User: What surface of the target does this binder cover?

Advisor: It covers a patch of strands and neighbouring loops on uncharacterized protein C338.12 from Schizosaccharomyces pombe, where hydrophobic side chains lie beside polar and acidic ones. All structures and outcomes here come from computation, not experiment.

User: The target is: MSQKSYIVQLKDSVDPASMDKIKSDLEASGAKIGHTYDTVFKGFSVSLPENAVDALSAHPEIQHFEPDQEMHTMKKD

The starting 94-residue minibinder is: SLRRAVRRFRRELEEIERALERGDFEEVVRRMRELIEGMLGVTESPELLETLRIFLRQLERAVRRGVFNNPEKALEFLETYRKHLAKVVELIAQ

Modelled complex:
Amino acid sequence: MSQKSYIVQLKDSVDPASMDKIKSDLEASGAKIGHTYDTVFKGFSVSLPENAVDALSAHPEIQHFEPDQEMHTMKKD
Amino acid sequence: SLRRAVRRFRRELEEIERALERGDFEEVVRRMRELIEGMLGVTESPELLETLRIFLRQLERAVRRGVFNNPEKALEFLETYRKHLAKVVELIAQ
């Protein structure tokens, strides 16, 4: 199964226990958690199989998520 | 000098806040891009460099996705980024 990387940004109000639960729920869906961000914003990088991307939408604590890198196959400009 | 750069960054944050109050989201995006690029030019912190590059990518992606066509979504996104950029400026000032 192909894995895609994302940067997940959580709402600033999210506490550590809620962040840990989100990570656990994502891992149950096949995700691998990478780096955790807490210096400037709260979030983490995550690698997900393509069929599990909808799991990111199930958490209202997630303010937004984006692909981790610029997509080179999307030639624009 | 670093102190002069930090004073400039703080002034840019004030201009960003004023542009947000006016709802001029194109000006906000332009100023945020310039502010991020300016900070990339002065910090040597690998963590701050990574964070700033993430923010720049996310800002450009939001522009492409038309997030700023909805004023409520635009304000929410840009106000969050303003707060995060203010934190970066103060970390550089340390």

Call the best design so far the parent sequence. Trial 1 pairs T51I in helix 3 with H84Y in helix 4. Both original residues touch target Val40 and Phe41, and His84 hydrogen-bonds to target Asp12. How does affinity change?

Advisor: Predicted affinity is about unchanged, so neither edit is kept. Both new residues retain the hydrophobic contacts, and Tyr84 bonds to target Gln9 instead, possibly an even trade.

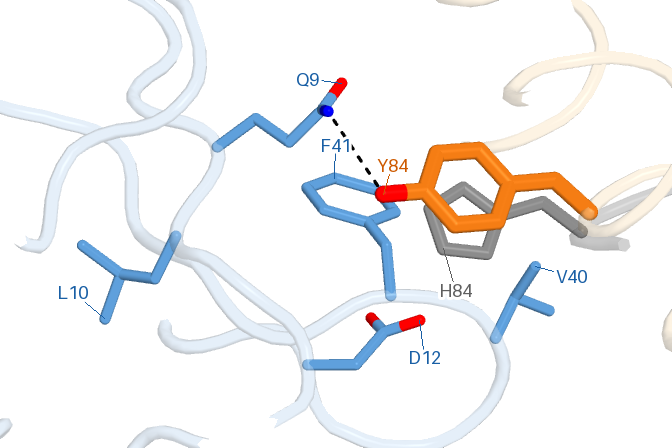
H84Y, with the old side chain gray, the new one orange, and target residues including Gln9, Asp12, Val40 and Phe41 blue. In every panel, a dashed line is a polar contact in that particular model; the description keeps to bonds found in a majority of the models.

User: Binder Glu50 lies against target Tyr37 and hydrogen-bonds to it. Does E50D make the binder stickier?

Advisor: Yes, slightly stickier in the prediction, and it enters the parent sequence. Asp50 keeps the bond without the packing, so a shorter, less flexible acid may suffice.

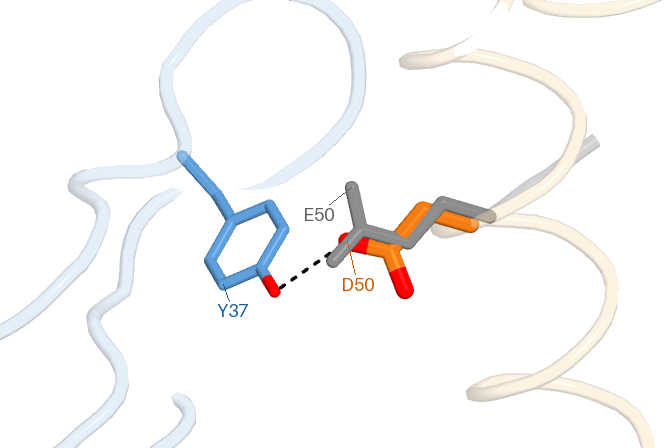
E50D beside target Tyr37.

User: Binder Arg57 forms a salt bridge with target Asp68. Sort R57K: stronger binder, weaker binder, or no change?

Advisor: No change is predicted, and arginine stays. Lysine hardly reaches Asp68, but new contacts elsewhere with target Met71 and His72 may compensate.

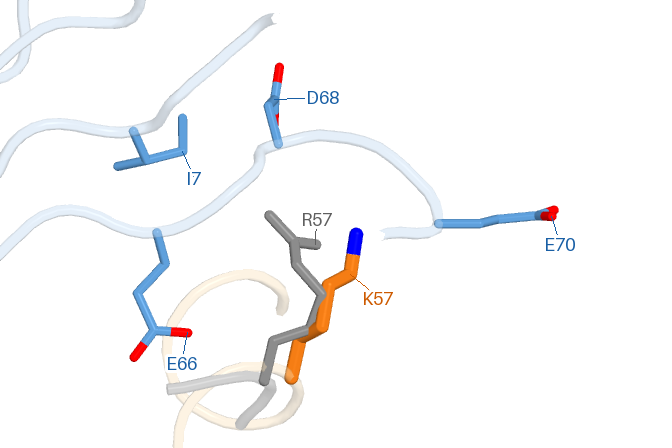
R57K near target Glu66, Asp68 and Glu70.

User: Binder Arg61 salt-bridges to target Glu66, while Leu91 grazes target Thr39 and Val40. What do R61L and L91F together do to affinity?

Advisor: They lower predicted affinity and are dropped. Phe91 settles against Thr39 and Val40, but the bridge disappears, as does binder Asp50's bond to target Tyr37. Those losses may outweigh the packing, though neither edit is isolated.

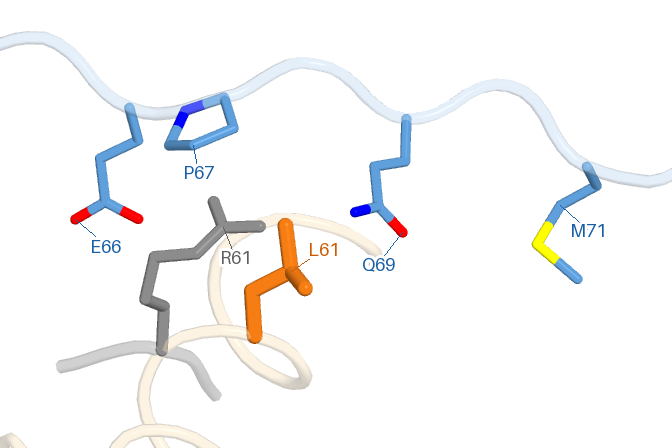
R61L near target Glu66 and Pro67.

User: Is the binder stickier with R57H, replacing the arginine paired with target Asp68?

Advisor: No, it is modelled as slightly less sticky, so arginine remains. Histidine rests on target Gln69 instead; short and mostly neutral, it probably suits Asp68 less well.

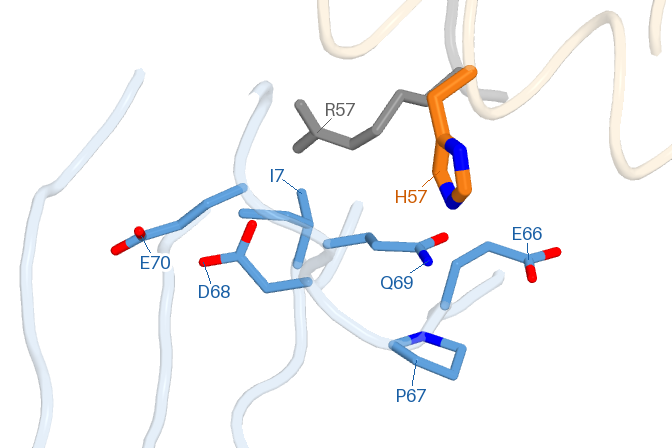
R57H near target Asp68 and Gln69.

User: Binder Ile54 sits against target Ile7 and Tyr37. Is I54Y stronger, weaker or unchanged?

Advisor: Weaker, by prediction, and it is discarded. Tyrosine reaches more target residues and hydrogen-bonds to Gln9, but its neighbours lose the Tyr37 bond and packing against target Glu66. The larger ring may crowd them.

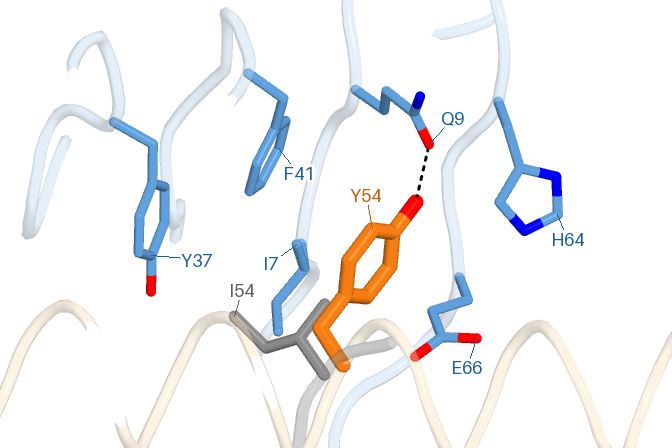
I54Y among target Ile7, Gln9, Tyr37 and Phe41.

User: How does T51I alone affect affinity? The threonine contacts target Val40 and Phe41.

Advisor: It raises computed affinity slightly and is carried forward. The binder shifts, placing Ile51 against target Tyr37 and Val40. A nonpolar side chain plausibly suits this patch, although no gain appeared alongside H84Y in the starting design.

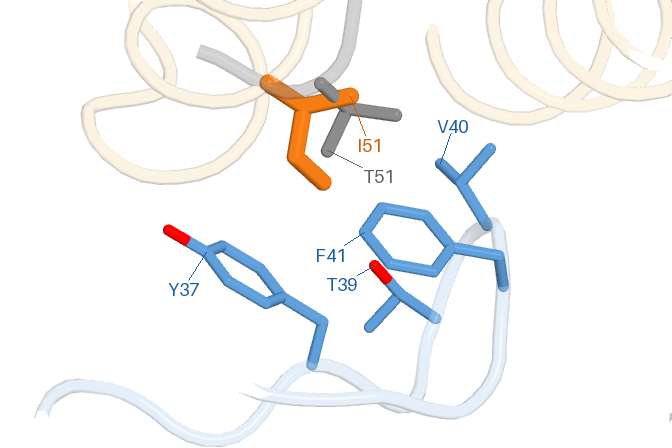
T51I beside target Tyr37, Val40 and Phe41.

User: Binder Ala62 has no consistent target contact. Does A62M add stickiness?

Advisor: No, predicted stickiness is about equal, and the parent sequence stands. The binder repositions, but methionine finds no lasting partner either.

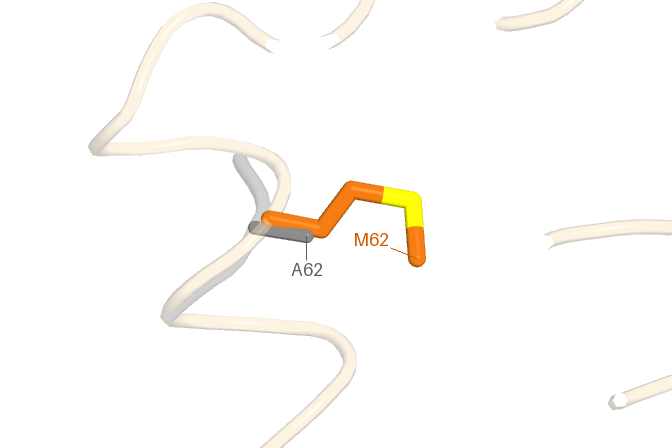
A62M, with the old binder overlaid on the new pose and no target residue close enough to draw.

User: Trial 9 combines Q58F with A62M. Binder Gln58 touches target Glu66 and hydrogen-bonds to Asp68 and the Pro67 backbone; Ala62 has no partner. Stronger, weaker or no change?

Advisor: A stronger binder is predicted, and both edits are kept. Phe58 gives up those bonds to lie against target His64 and Glu66, while Met62 makes no stable contact. Since A62M alone did little, the ring's broad packing surface probably drives the gain.

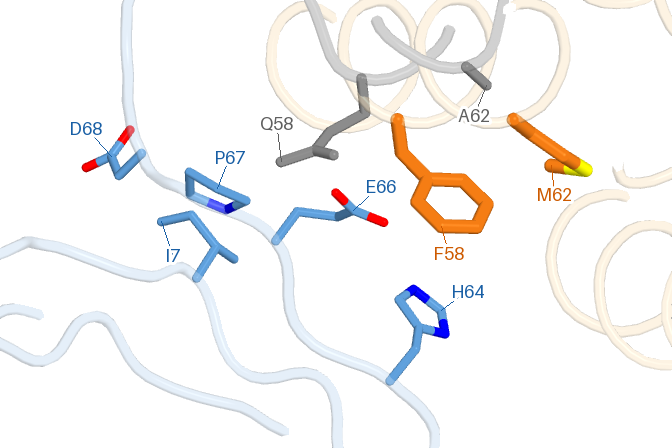
Q58F and A62M with target His64, Glu66, Pro67 and Asp68.

User: Binder Glu34, in helix 2, doesn't engage the target. How does E34R change affinity?

Advisor: It is expected to leave affinity about the same and is not adopted. Arginine also stays off the target, which likely explains why reversing the charge matters little.

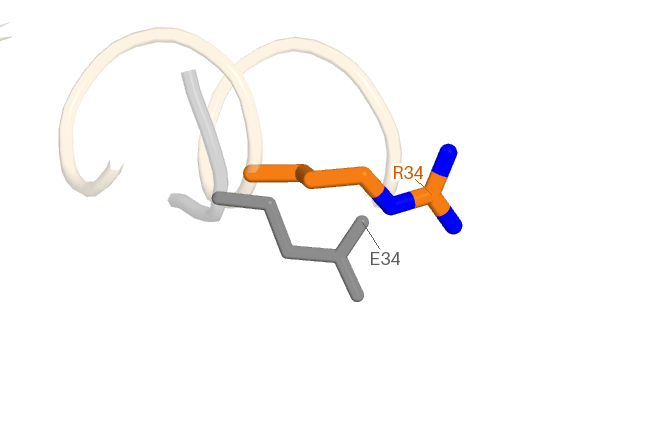
E34R, with no target residue near enough to show.

User: Binder Arg57 bridges to target Asp68, and Phe77 brushes target Gln63 and His64. Do R57E and F77Q make it stickier?

Advisor: No, slightly less sticky as modelled, so both are left out. Glu57 touches target Met71 and Met74 but puts negative charge beside Asp68, while Gln77 remains peripheral. Repulsion is a plausible cause, though the edits cannot be separated.

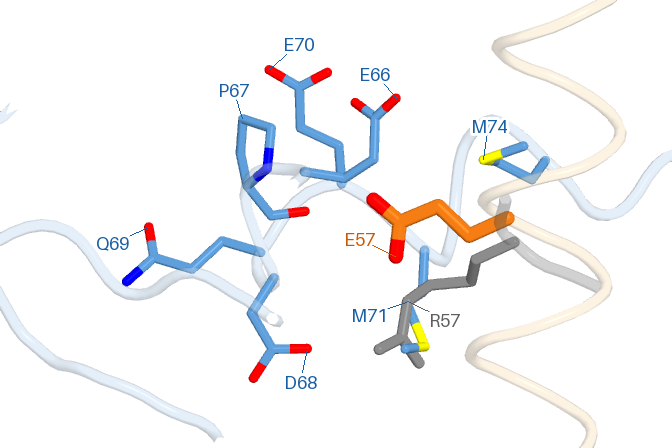
R57E near target Asp68, Met71 and Met74.

User: Binder Thr80 only skims target Gln9 and Gln63. Does T80Q count as stronger, weaker or no change?

Advisor: No change in computed binding, so threonine stays. Glutamine leans on Gln63, but contacts elsewhere come and go, perhaps cancelling out.

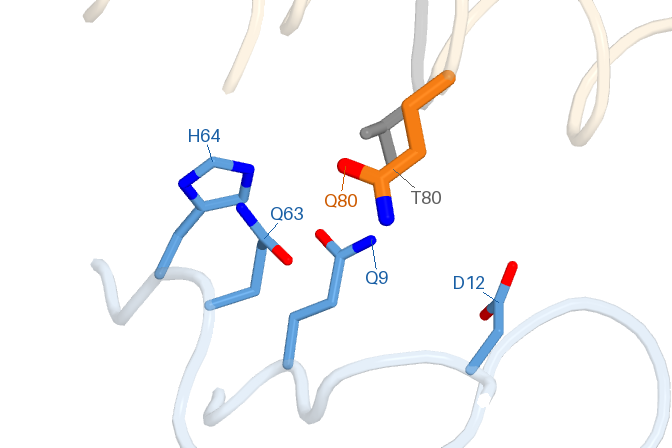
T80Q near target Gln9 and Gln63.

User: What happens to affinity with N70D, at a binder loop residue lacking regular target contact?

Advisor: Probably nothing, according to the prediction, and the edit is set aside. Aspartate likewise finds no partner.

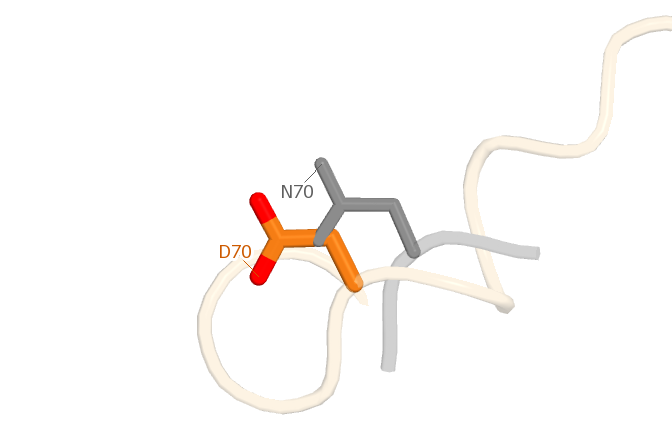
N70D, with no target residue within drawing range.

User: Binder Arg64 has no settled target contact, while Tyr81 touches and hydrogen-bonds to target His64. Is the binder stickier with R64A and Y81S?

Advisor: Yes, it is predicted to be stickier, and both join the parent sequence. Neither new residue holds the target, but binder Phe58 gains packing against target Gln9, and binder His84 against target Asp12. Removing bulk may let these neighbours settle closer, though neither edit can take sole credit.

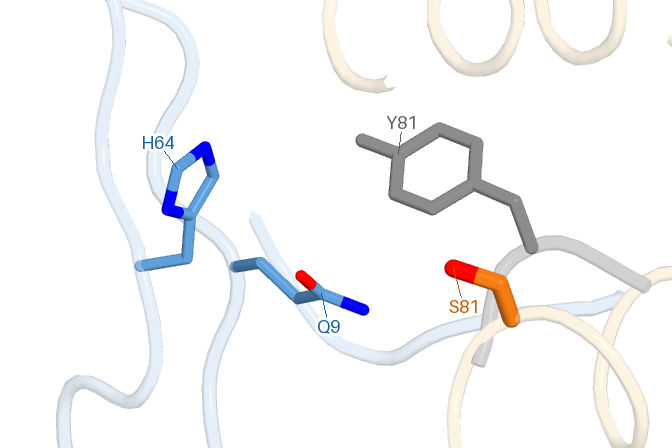
Y81S near target Gln9 and His64.

User: Binder Phe55 rests on target Val40 and Phe41. Where does F55K fall: stronger, weaker or unchanged?

Advisor: Stronger in the prediction, and it is retained. Lysine exchanges that packing for a hydrogen bond to target Gln9. A flexible donor may fit well here while other binder residues cover the hydrophobic pair.

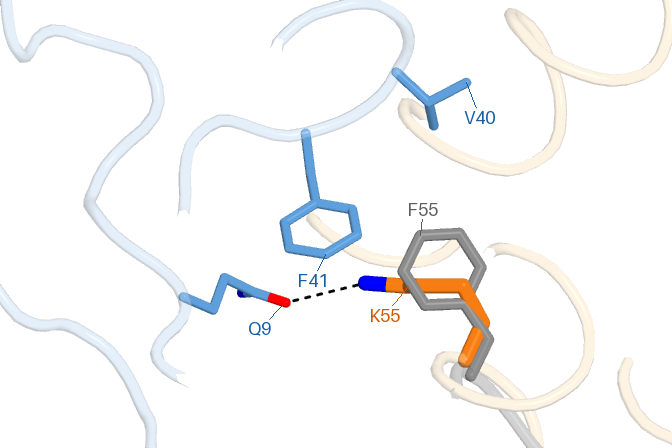
F55K with target Gln9, Val40 and Phe41.

User: On this parent sequence, how does N70D alter affinity? Binder Asn70 is still free of the target.

Advisor: Modelled affinity again hardly moves, so asparagine stays. Asp70 remains off the interface, and the few contact changes elsewhere apparently add little.

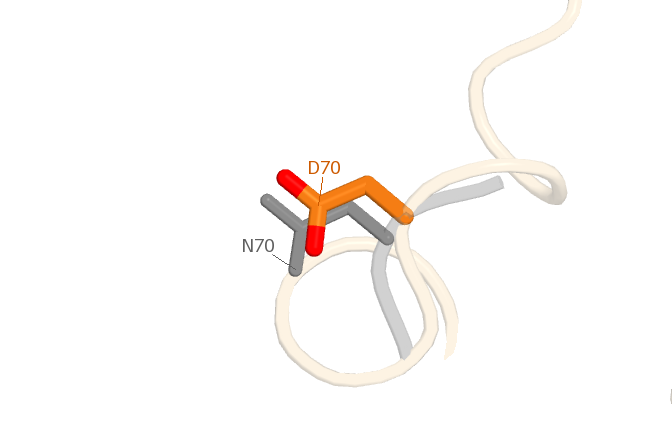
N70D, with no target residue close enough to appear.

User: Binder Ile51 nestles against target Tyr37, Val40 and Phe41. Does I51Y make it stickier?

Advisor: No, it is computed to be slightly less sticky, and isoleucine stays. Tyrosine adds hydrogen bonds to the target backbone from Asp38 to Val40, but binder Asp50, Ile54 and Phe58 each lose a contact. Its bulk may disturb the seating of helix 3.

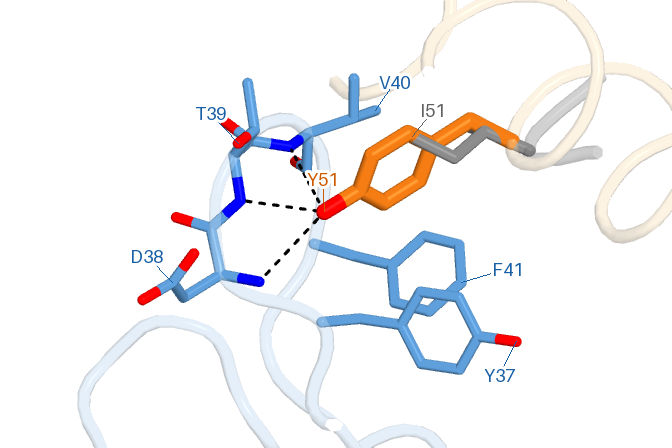
I51Y beside target Tyr37, Asp38, Thr39, Val40 and Phe41.

User: Which design is best overall?

Advisor: The one carrying E50D, T51I, F55K, Q58F, A62M, R64A and Y81S. It is predicted to bind far better than the start, with a confidently modelled interface.

Its sequence is: SLRRAVRRFRRELEEIERALERGDFEEVVRRMRELIEGMLGVTESPELLDILRIKLRFLERMVARGVFNNPEKALEFLETSRKHLAKVVELIAQ

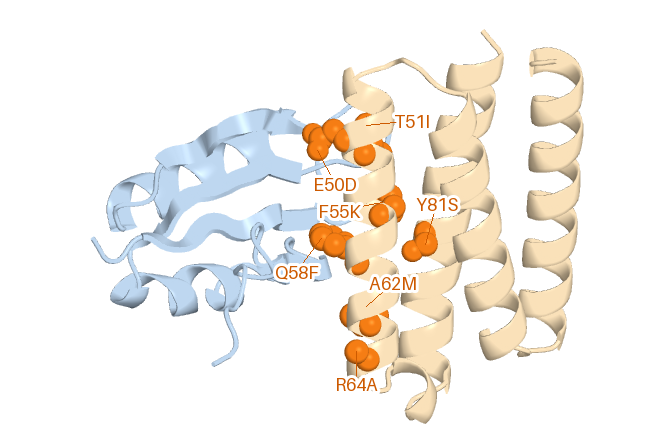
The final complex, with the target pale blue, the binder pale orange and side chains that differ from the start as orange spheres.

User: What does this target want from a binder?

Advisor: The predictions favor a snug hydrophobic centre on helix 3. Binder Ile51 and Ile54 together cover target Ile7, Tyr37, Val40 and Phe41, while an aromatic ring at 58 spans target Ile7, Gln9, His64 and Glu66. Binder Met62 also ends up touching His64.

Around that centre, they favor polar partners: a short acid at 50 for target Tyr37, lysine at 55 for target Gln9, and positive charges at 57 and 61 for target Asp68 and Glu66. Binder Glu47, never varied, bonds to target Thr39. On helix 4, binder Thr80 and His84 bond to target Gln63 and Asp12, and binder Lys87 and Val88 flank target Val40. Small residues at binder positions 64 and 81 are favored as a pair.

The predictions disfavor tyrosine at 54, and mildly at 51, despite its extra contacts. Designs that lose the positive charge at 57 or 61 also fare worse, though partly in combined edits, and changes at 34 and 70, away from the interface, offer little.